# Reading the Surface of a Response Regulator, One Mutation at a Time

Our target is a response regulator transcription factor from an Anaerolineae bacterium. Proteins of this family typically switch bacterial genes on or off in response to phosphorylation.

Target sequence: MLNRPVKYRVFIVEDHLAMRQAYAALIDREPNLELCGLAATAAEALQKIPECKPDLALIDVSLDGVSGIELIEQLQRLYPELLTLIISGHEESFYAQKAIQAGARGYIMKQRIQLISQAIQDVLNGKIYLSKKMKKSIFG

The site we look at is a groove-like mix of greasy and charged surface. One target helix supplies Ala18, Met19, Ala22, Ala25 and Leu26, with the positive Arg29 at its far end. Nearby lie Ile113 and Gln114, the loop residues Lys110, Gln111 and Arg112, and a more polar patch with Asp60, Ser62, Gly89 and His90.

The binder is a small protein of three helices.

Starting binder sequence: SEEEARRRFEELFRRLAALAERIARLAGQFENVDELFNAIALARVAAMEIRYLVAESGLSEEEKRRLRRRVRRVLDEVDEIDDSV

Modelled complex:
Amino acid sequence: MLNRPVKYRVFIVEDHLAMRQAYAALIDREPNLELCGLAATAAEALQKIPECKPDLALIDVSLDGVSGIELIEQLQRLYPELLTLIISGHEESFYAQKAIQAGARGYIMKQRIQLISQAIQDVLNGKIYLSKKMKKSIFG
Amino acid sequence: SEEEARRRFEELFRRLAALAERIARLAGQFENVDELFNAIALARVAAMEIRYLVAESGLSEEEKRRLRRRVRRVLDEVDEIDDSV
């Protein structure tokens, strides 16, 4: 009797169209992941997430109208089981501690987007995705 | 088809080249850091897409090696700029 693996459901919050498309393409390449929804704003994300019921939300810190960290705080209160991963162009040292304190399970720089699949997999497996330097700083 | 694959390669390389030019311009300005980081990310995704297409293609190993070298050359330029900012 075979149990077929259920794909993990990923939601993306990103206001830049080309970036949303890039994340979607990377997720589409992963056999154990599926994209369940997209949002350009925090408000849209809050509206769509209850219907989508994602396992993980990938959130851009530079969201229009609401920072990604503020969205994570709201999502943690509303959906404690939802895992969140922040993506940002900023150096990890600027936002990673605040992101973790808000409930995020990881922080990845946009310049390292080639690592997004590994970051998502690590977080889904219960790991915190941070650089060794930042883990030392926060947990150390 | 082979012709369809060729058109996809041309489009992806054109996109990668345009992104590399945009990255060089944005790095010289230092005004739009968020746009620079988006462009770098997009260039790396385009390069990944080309590498996937090469791996899935029926092209000869010589042609695959040539296309991989083209991608690497552009990525080296992007990496150099990324490291400098």
């Amino acid at each position: 009797m075979l149990n077929r693996p259920v794909k993990y459901r990923v939601f993306i919050v990103e206001d830049h169209l080309a970036m949303r498309q890039a994340y979607a393409a990377l997720i589409d390449r992963e056999p154990n992941l599926e994209l369940c929804g997209l949002a350009a704003t925090a408000a849209e994300a809050l509206q769509k997430i209850p219907e989508c019921k994602p396992d993980l939300a990938l959130i851009d810190v530079s969201l229009d109208g609401v920072s990604g960290i503020e969205l994570i705080e709201q999502l943690q209160r509303l959906y404690p089981e939802l895992l969140t991963l922040i993506i940002s162009g900023h150096e990890e040292s600027f936002y990673a501690q605040k992101a973790i304190q808000a409930g995020a399970r990881g922080y990845i720089m946009k310049q390292r987007i080639q690592l997004i699949s590994q970051a998502i997999q690590d977080v889904l497996n219960g790991k915190i995705y941070l650089s060794k330097k930042m883990k030392k700083s926060i947990f150390g | 088809s082979e012709e369809e694959a060729r058109r996809r390669f041309e489009e992806l390389f054109r996109r990668l080249a345009a992104l590399a030019e945009r990255i060089a311009r944005l790095a010289g300005q230092f005004e739009n850091v968020d746009e620079l980081f988006n462009a770098i990310a997009l260039a790396r995704v385009a390069a990944m897409e080309i590498r996937y297409l090469v791996a899935e293609s029926g092209l000869s190993e010589e042609e695959k090696r040539r296309l991989r070298r083209r991608v690497r050359r552009v990525l080296d330029e992007v990496d150099e700029i990324d490291d400098s900012v």

Its second helix does most of the work. Leu42, Ala41 and Val45 cover the greasy strip, Asn38 reaches Lys110, Arg44 hydrogen-bonds to the backbone of Gln111, and Glu56 pairs with Arg29. From the third helix, Asp82 pairs with Arg112. Keep in mind that every structure and every binding effect I describe is computed; none has been measured.

## Asparagine 38 to tyrosine, leucine 42 to tyrosine, tyrosine 52 to aspartate

Our first candidate carries three mutations on the binder's second helix. The predicted grip of this variant on the target loosens a great deal, and the parent sequence stays as it is. In the parent, Asn38 touches Met19 and hydrogen-bonds to Lys110, Leu42 sits against Ala18 and Met19, and Tyr52 lies on Arg29. The model gives no trustworthy placement for the replacements, so new contacts can't explain the drop. One possible reason is that two bulky tyrosines crowd the surface around Met19, but the three mutations are not separated.

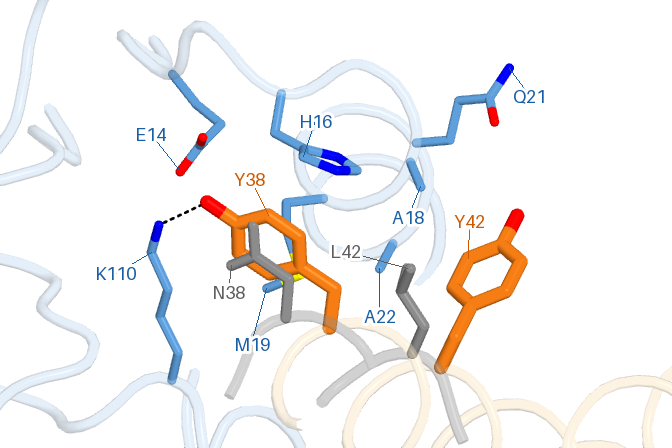
Asparagine 38 to tyrosine and leucine 42 to tyrosine, near target residues His16, Ala18, Met19 and Lys110, with the old side chains gray, the new ones orange and the target's residues blue. Only one of the repeated predictions is pictured each time, with dashes for its possible hydrogen bonds; only those that persist from model to model count as bonds in the text.

## Leucine 19 to tyrosine, tyrosine 52 to tryptophan

The next candidate pairs a mutation on the first helix with one on the second. Against this target, the predicted effect is favorable, and this candidate becomes the new parent sequence. Residue 19 has no steady contact with the target before or after. At 52, tyrosine touches only Arg29, while tryptophan reaches both Arg29 and Leu26. The larger aromatic surface probably helps, though the pair was tested together.

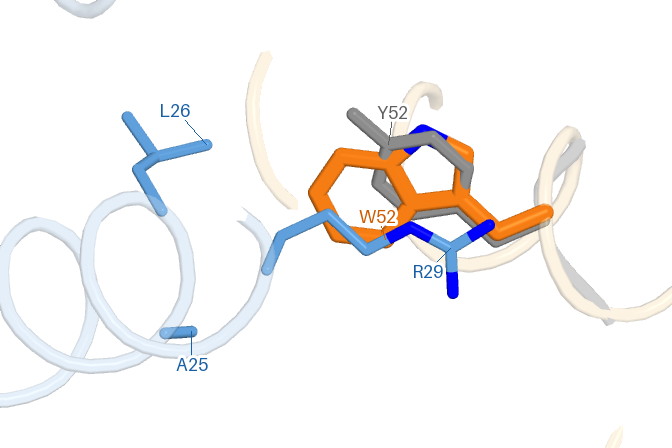
Tyrosine 52 to tryptophan, near target residues Ala25, Leu26 and Arg29.

## Phenylalanine 37 to tyrosine, leucine 42 to phenylalanine

This candidate changes two neighbors on the second helix. Versus the parent sequence, it is probably a much weaker binder, so the parent stays. Tyr37 keeps the contacts Phe37 had, with Gly89 and Gln111 of the target. Phe42 even gains some, adding His16 and Ala22 to Ala18 and Met19. Yet the binder's Val45 loses its touch on Leu26. Perhaps the bulkier ring at 42 costs more in fit than it earns in contact, but we can't assign the loss to either mutation.

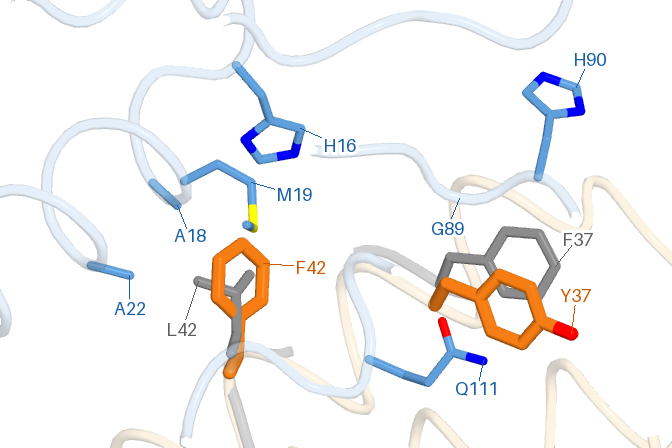
Phenylalanine 37 to tyrosine and leucine 42 to phenylalanine, near target residues Ala18, Met19, Gly89 and Gln111.

## Isoleucine 40 to phenylalanine, valine 45 to glycine, glutamate 56 to arginine

Here three mutations spread along the second helix. The grip of this variant is predicted to loosen by a large margin, and the parent sequence is kept. In the parent, Ile40 rests on Gln111, Val45 fills in against Ala22 and Leu26, and Glu56 makes a salt bridge with Arg29. None of the new side chains can be placed with confidence. Chemically, arginine 56 would set positive against positive at Arg29, and glycine 45 gives up a greasy side chain; either could contribute.

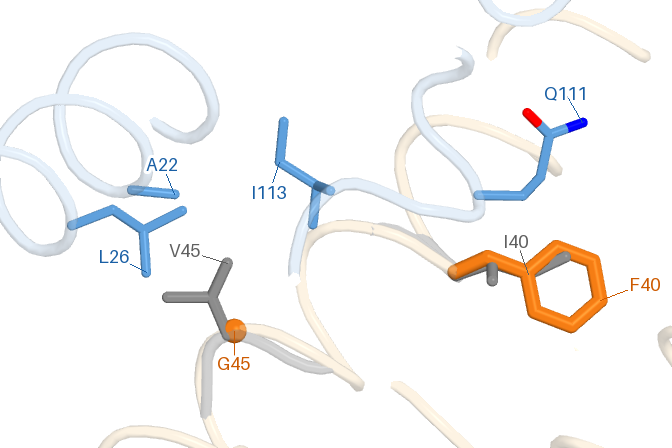
Valine 45 to glycine and isoleucine 40 to phenylalanine, laid onto the earlier design's pose, near target residues Ala22, Leu26, Gln111 and Ile113.

## Asparagine 38 to threonine

Now a single mutation, in the middle of the interface. The predicted effect against the target is favorable, and the threonine is carried forward in a new parent sequence. Thr38 keeps both of asparagine's contacts, the touch on Met19 and the hydrogen bond to Lys110. In addition, the binder's Asp34 now forms a salt bridge with Lys110. That extra pairing of opposite charges is a likely reason for the gain.

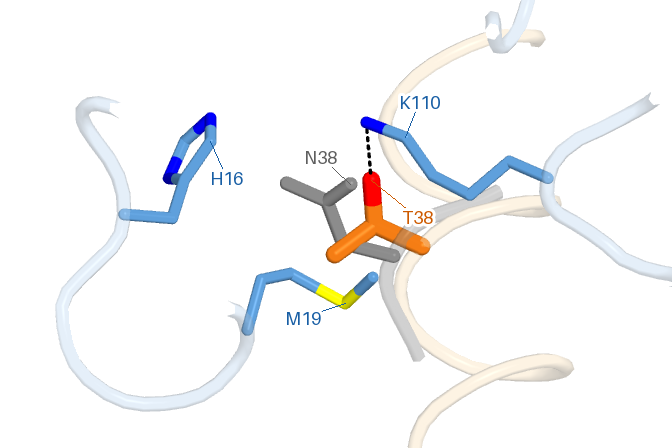
Asparagine 38 to threonine, near target residues His16, Met19 and Lys110.

## Aspartate 34 to glutamine, isoleucine 40 to glutamine

This candidate places two glutamines near the start of the second helix. Versus the parent sequence, it is probably the weaker binder, and the parent stays. Asp34 had been touching Leu63 and pairing with Lys110; Gln34 touches Gly89 instead and, being neutral, can't make the salt bridge. Ile40 had rested on Gln111, and Gln40 finds no steady partner. Both losses may matter, and this candidate doesn't tell us which weighs more.

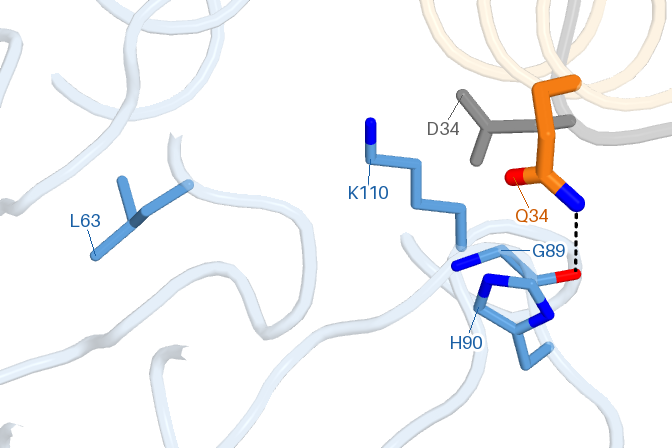
Aspartate 34 to glutamine, near target residues Leu63, Gly89, His90 and Lys110.

## Phenylalanine 37 to alanine

A single mutation trims a large ring down to a methyl group. The grip of this variant is predicted to neither tighten nor loosen, and the parent sequence is left unchanged. Ala37 still touches the same target residues as Phe37, Gly89 and Gln111. The big ring therefore seems to add little here.

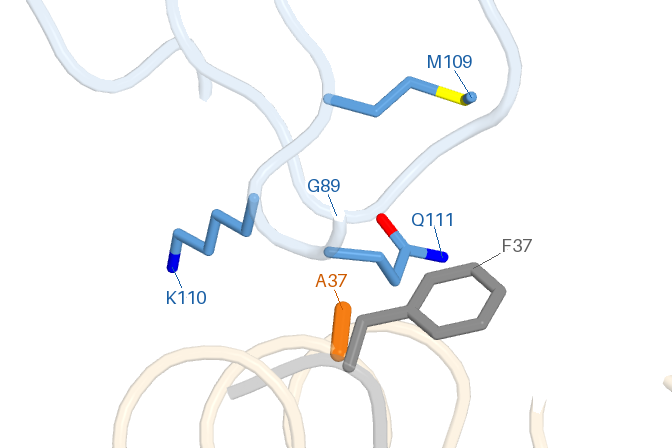
Phenylalanine 37 to alanine, near target residues Gly89, Lys110 and Gln111.

## Isoleucine 23 to alanine, aspartate 34 to glutamine, arginine 44 to lysine

Three mutations again, one of them on the first helix. The predicted effect is strongly unfavorable, and the parent sequence holds. Residue 23 has no steady target contact either way. Gln34 gives up the salt bridge with Lys110 and only grazes Ser62, Gly89 and His90. Lys44 keeps arginine's hydrogen bond to the backbone of Gln111 and adds contact with Gln114, while sitting close to the like-charged Arg112. The lost salt bridge may contribute, but the contacts don't clearly account for so large a drop.

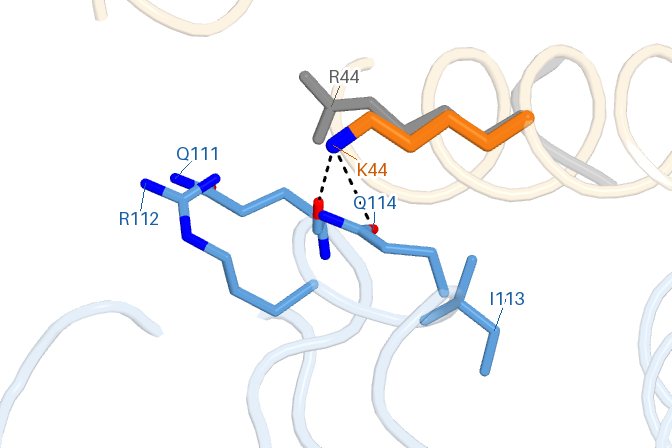
Arginine 44 to lysine, near target residues Gln111, Arg112, Ile113 and Gln114.

## Isoleucine 23 to alanine, aspartate 34 to glutamine

This candidate is the previous one with Arg44 left in place. Versus the parent sequence, it is probably an equally good binder, and the parent stays. Gln34 loses the salt bridge with Lys110 but touches Ser62 and hydrogen-bonds to His90, which may compensate. Set beside the previous candidate, this suggests that lysine 44 is what hurt in that combination.

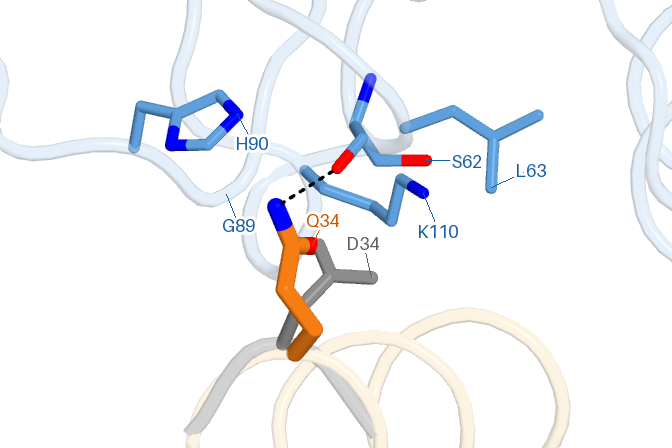
Aspartate 34 to glutamine, near target residues Ser62, Gly89, His90 and Lys110.

## Alanine 41 to phenylalanine, tryptophan 52 to tyrosine

One mutation here adds a ring and the other shrinks one. The grip of this variant on the target is predicted to loosen, and the parent sequence is retained. Phe41 keeps alanine's contacts with Met19, Lys110 and Ile113 and adds Ala22 and Tyr23. Tyr52 holds on to Arg29 but loses Leu26. More contact at 41 evidently doesn't make up the difference, although the pair alone can't say where the loss arises.

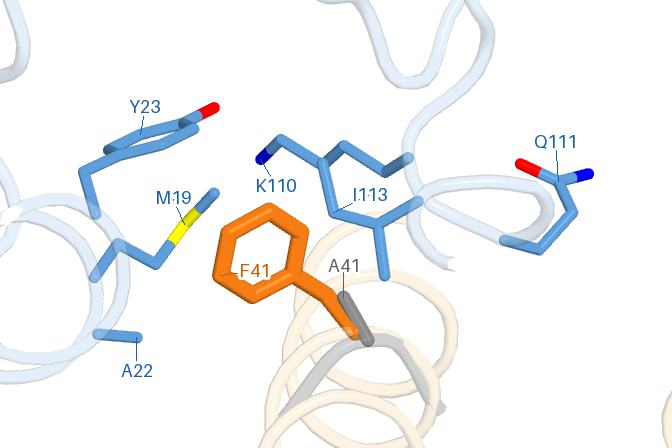
Alanine 41 to phenylalanine, near target residues Met19, Ala22, Tyr23, Lys110 and Ile113.

## Tryptophan 52 to tyrosine

Now the second of those mutations by itself. Against the target, the predicted effect is unfavorable, and tryptophan stays in the parent sequence. Once more Tyr52 touches Arg29 but not Leu26. The smaller aromatic surface is the likely reason, and this mutation alone is enough to weaken the design.

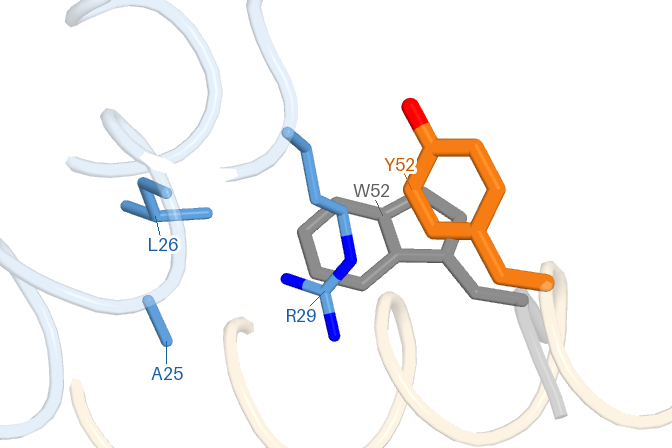
Tryptophan 52 to tyrosine, near target residues Ala25, Leu26 and Arg29.

## Threonine 38 to glutamate, arginine 44 to tyrosine, aspartate 82 to asparagine

This candidate alters charge or polarity at three interface positions. Versus the parent sequence, it is probably the weaker binder, so the parent stays. Glu38 gains a salt bridge with Lys110, but it also sits near the target's negative Glu14 and Asp60, and the binder's Asp34 loses its own bridge to Lys110. Tyr44 trades the hydrogen bond to the backbone of Gln111 for contact with Gln114. Asn82 actually gains a hydrogen bond to that same backbone. Repulsion around Glu38 is one plausible cost among several.

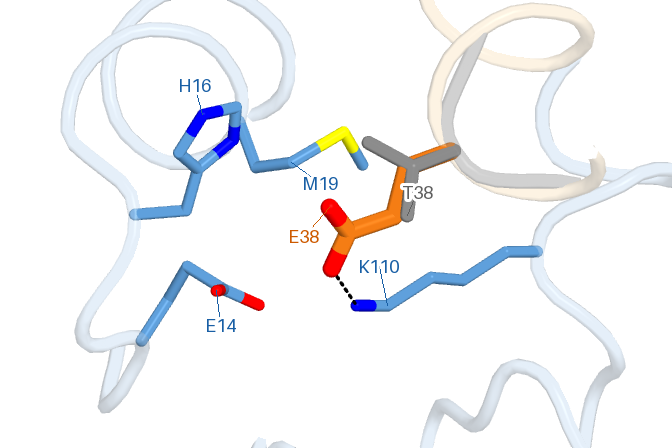
Threonine 38 to glutamate, near target residues Glu14, His16, Met19 and Lys110.

## Glutamate 56 to aspartate

A single mutation shortens an acidic side chain. The grip of this variant is predicted to neither tighten nor loosen, and the parent sequence is unchanged. Asp56 keeps the salt bridge with the target's Arg29, so the negative charge appears to matter more than the length of the side chain.

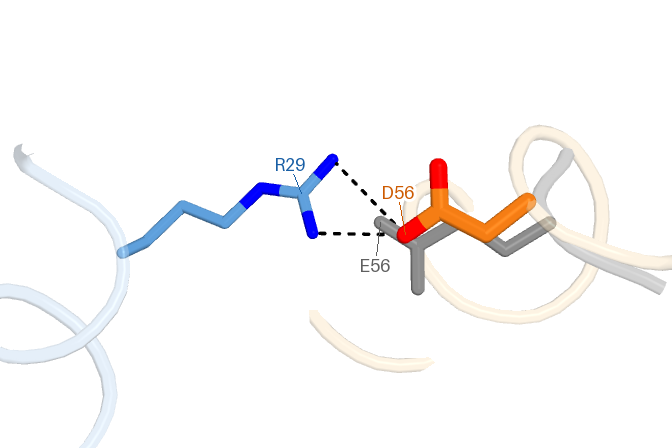
Glutamate 56 to aspartate, near target residue Arg29.

## Glutamate 56 to aspartate, aspartate 82 to leucine

The same shortening returns, joined by a mutation on the third helix. The predicted effect is unfavorable, and the parent sequence stays. Asp56 again holds Arg29, and Glu49 of the binder picks up contact with Ala25. Leu82 has no steady contact, where Asp82 had only grazed Gln111. Since the change at 56 is neutral by itself, leucine 82 is the likely problem, perhaps because it removes a negative charge near the positive Arg112.

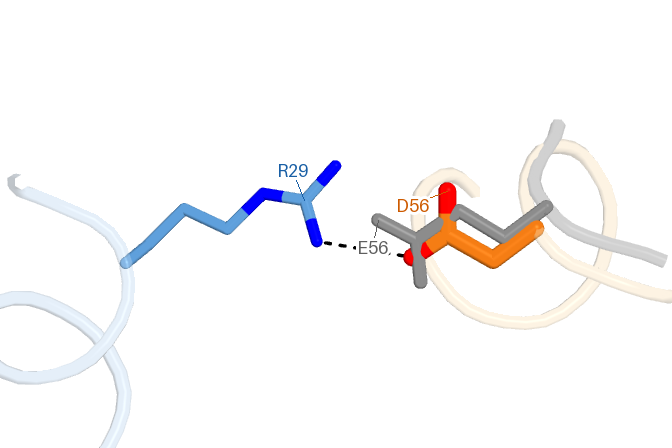
Glutamate 56 to aspartate, near target residue Arg29.

## Isoleucine 23 to alanine, asparagine 32 to lysine, phenylalanine 37 to alanine

This candidate combines mutations on the first helix, in the following loop and on the second helix. Versus the parent sequence, it is probably the stronger binder, and all three mutations enter the new parent. Residues 23 and 32 make no steady contact with the target before or after. Ala37 keeps Gly89 and Gln111 and adds a touch on Lys110. Alanine 37 was neutral alone, so the gain may come from lysine 32 or from the combination; the contacts don't settle it.

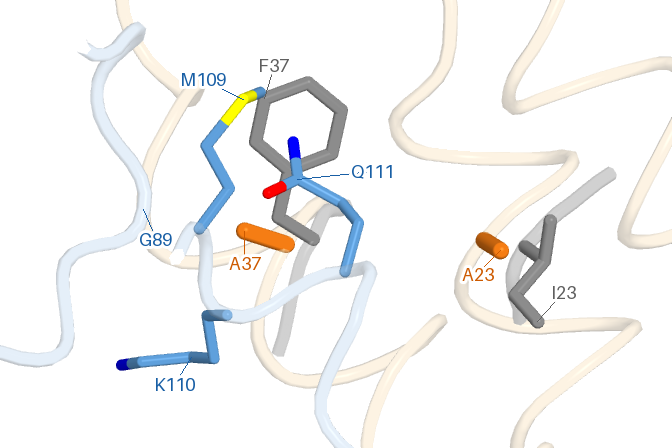
Phenylalanine 37 to alanine and isoleucine 23 to alanine, near target residues Gly89, Lys110 and Gln111.

## Aspartate 34 to glutamine, arginine 51 to leucine

Two mutations on the second helix now meet the updated parent. The grip of this variant is predicted to loosen substantially, and the parent sequence remains. Asp34 had been bridging to Lys110 and hydrogen-bonding to Ser62, despite its like charge near Asp60. Gln34 gains hydrogen bonds to His90 and the backbone of Gly89 but loses the salt bridge. Residue 51 has no steady target contact in either form. The contacts don't explain the size of the fall, nor divide it between the two mutations.

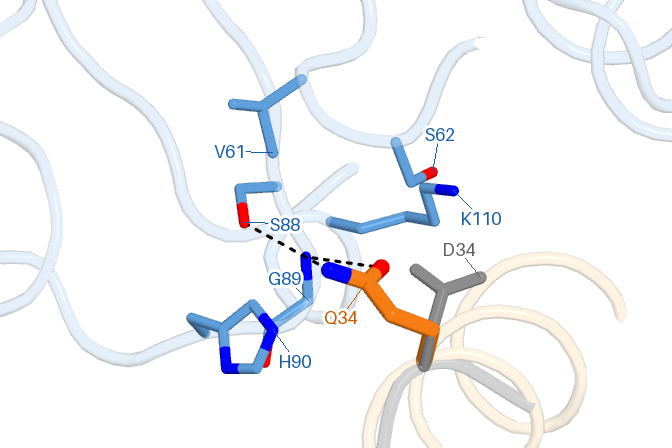
Aspartate 34 to glutamine, near target residues Ser62, Gly89, His90 and Lys110.

## Arginine 44 to lysine

This time the lysine is tested on its own. Against the target, the computed outcome is no real effect, and arginine stays in the parent sequence. Lys44 keeps the hydrogen bond to the backbone of Gln111 and the same uneasy closeness to Arg112. The like charge and the preserved bond fit a neutral result. The earlier harm from lysine 44 therefore seems to depend on its surroundings.

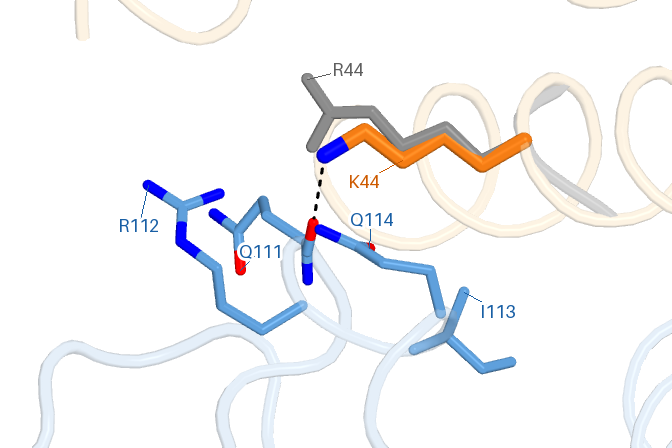
Arginine 44 to lysine, near target residues Gln111, Arg112, Ile113 and Gln114.

## The best design and what this target wants

The overall best is the candidate that brought in alanine 23, lysine 32 and alanine 37, on top of tyrosine 19, threonine 38 and tryptophan 52. It is predicted to bind far better than the starting design.

Best binder sequence: SEEEARRRFEELFRRLAAYAERAARLAGQFEKVDELATAIALARVAAMEIRWLVAESGLSEEEKRRLRRRVRRVLDEVDEIDDSV

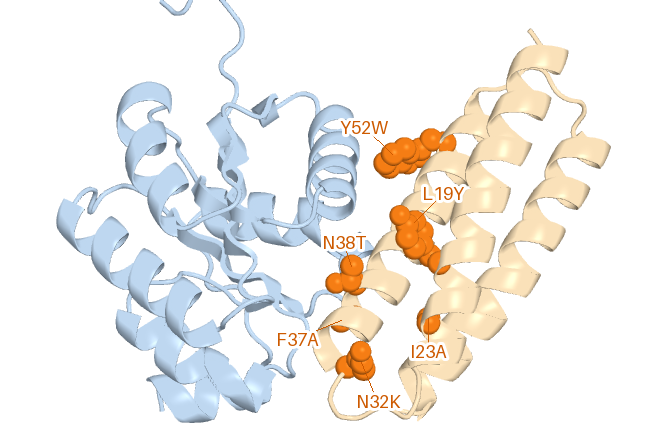
The whole final complex, with the target pale blue, the binder pale orange and the side chains that differ from the start shown as orange spheres.

What do the predictions favor? First, a second helix that carries the interface, with compact greasy side chains along its middle. Ala41, Leu42 and Val45 face Met19, Ala22, Leu26 and Ile113. Aromatic residues at 42 appear only in much weaker candidates, always with other mutations, and phenylalanine 41 brings no visible benefit despite its added contacts. Ile40 looks worth keeping, since both replacements came in weaker combinations.

Second, the right size at each end. Position 52 wants tryptophan, which spans Leu26 and Arg29; going back to tyrosine costs binding even alone. Position 37 needs no large ring, because alanine does as well. Position 38 suits threonine, small and able to hydrogen-bond to Lys110.

Third, charges that answer the target's. An acid at 56 meets Arg29, and either length serves. An acid at 82 suits the neighborhood of Arg112, and leucine there is best avoided. Aspartate 34 pairs with Lys110; glutamine was tolerated once but otherwise appeared in weaker combinations. At 44, arginine is the safer choice, with lysine equal alone but apparently harmful in one combination.

Finally, some residues without steady target contact, such as 32 and 51, sit in candidates whose predicted binding changes. Their influence remains unexplained, and a contact list alone won't reveal it.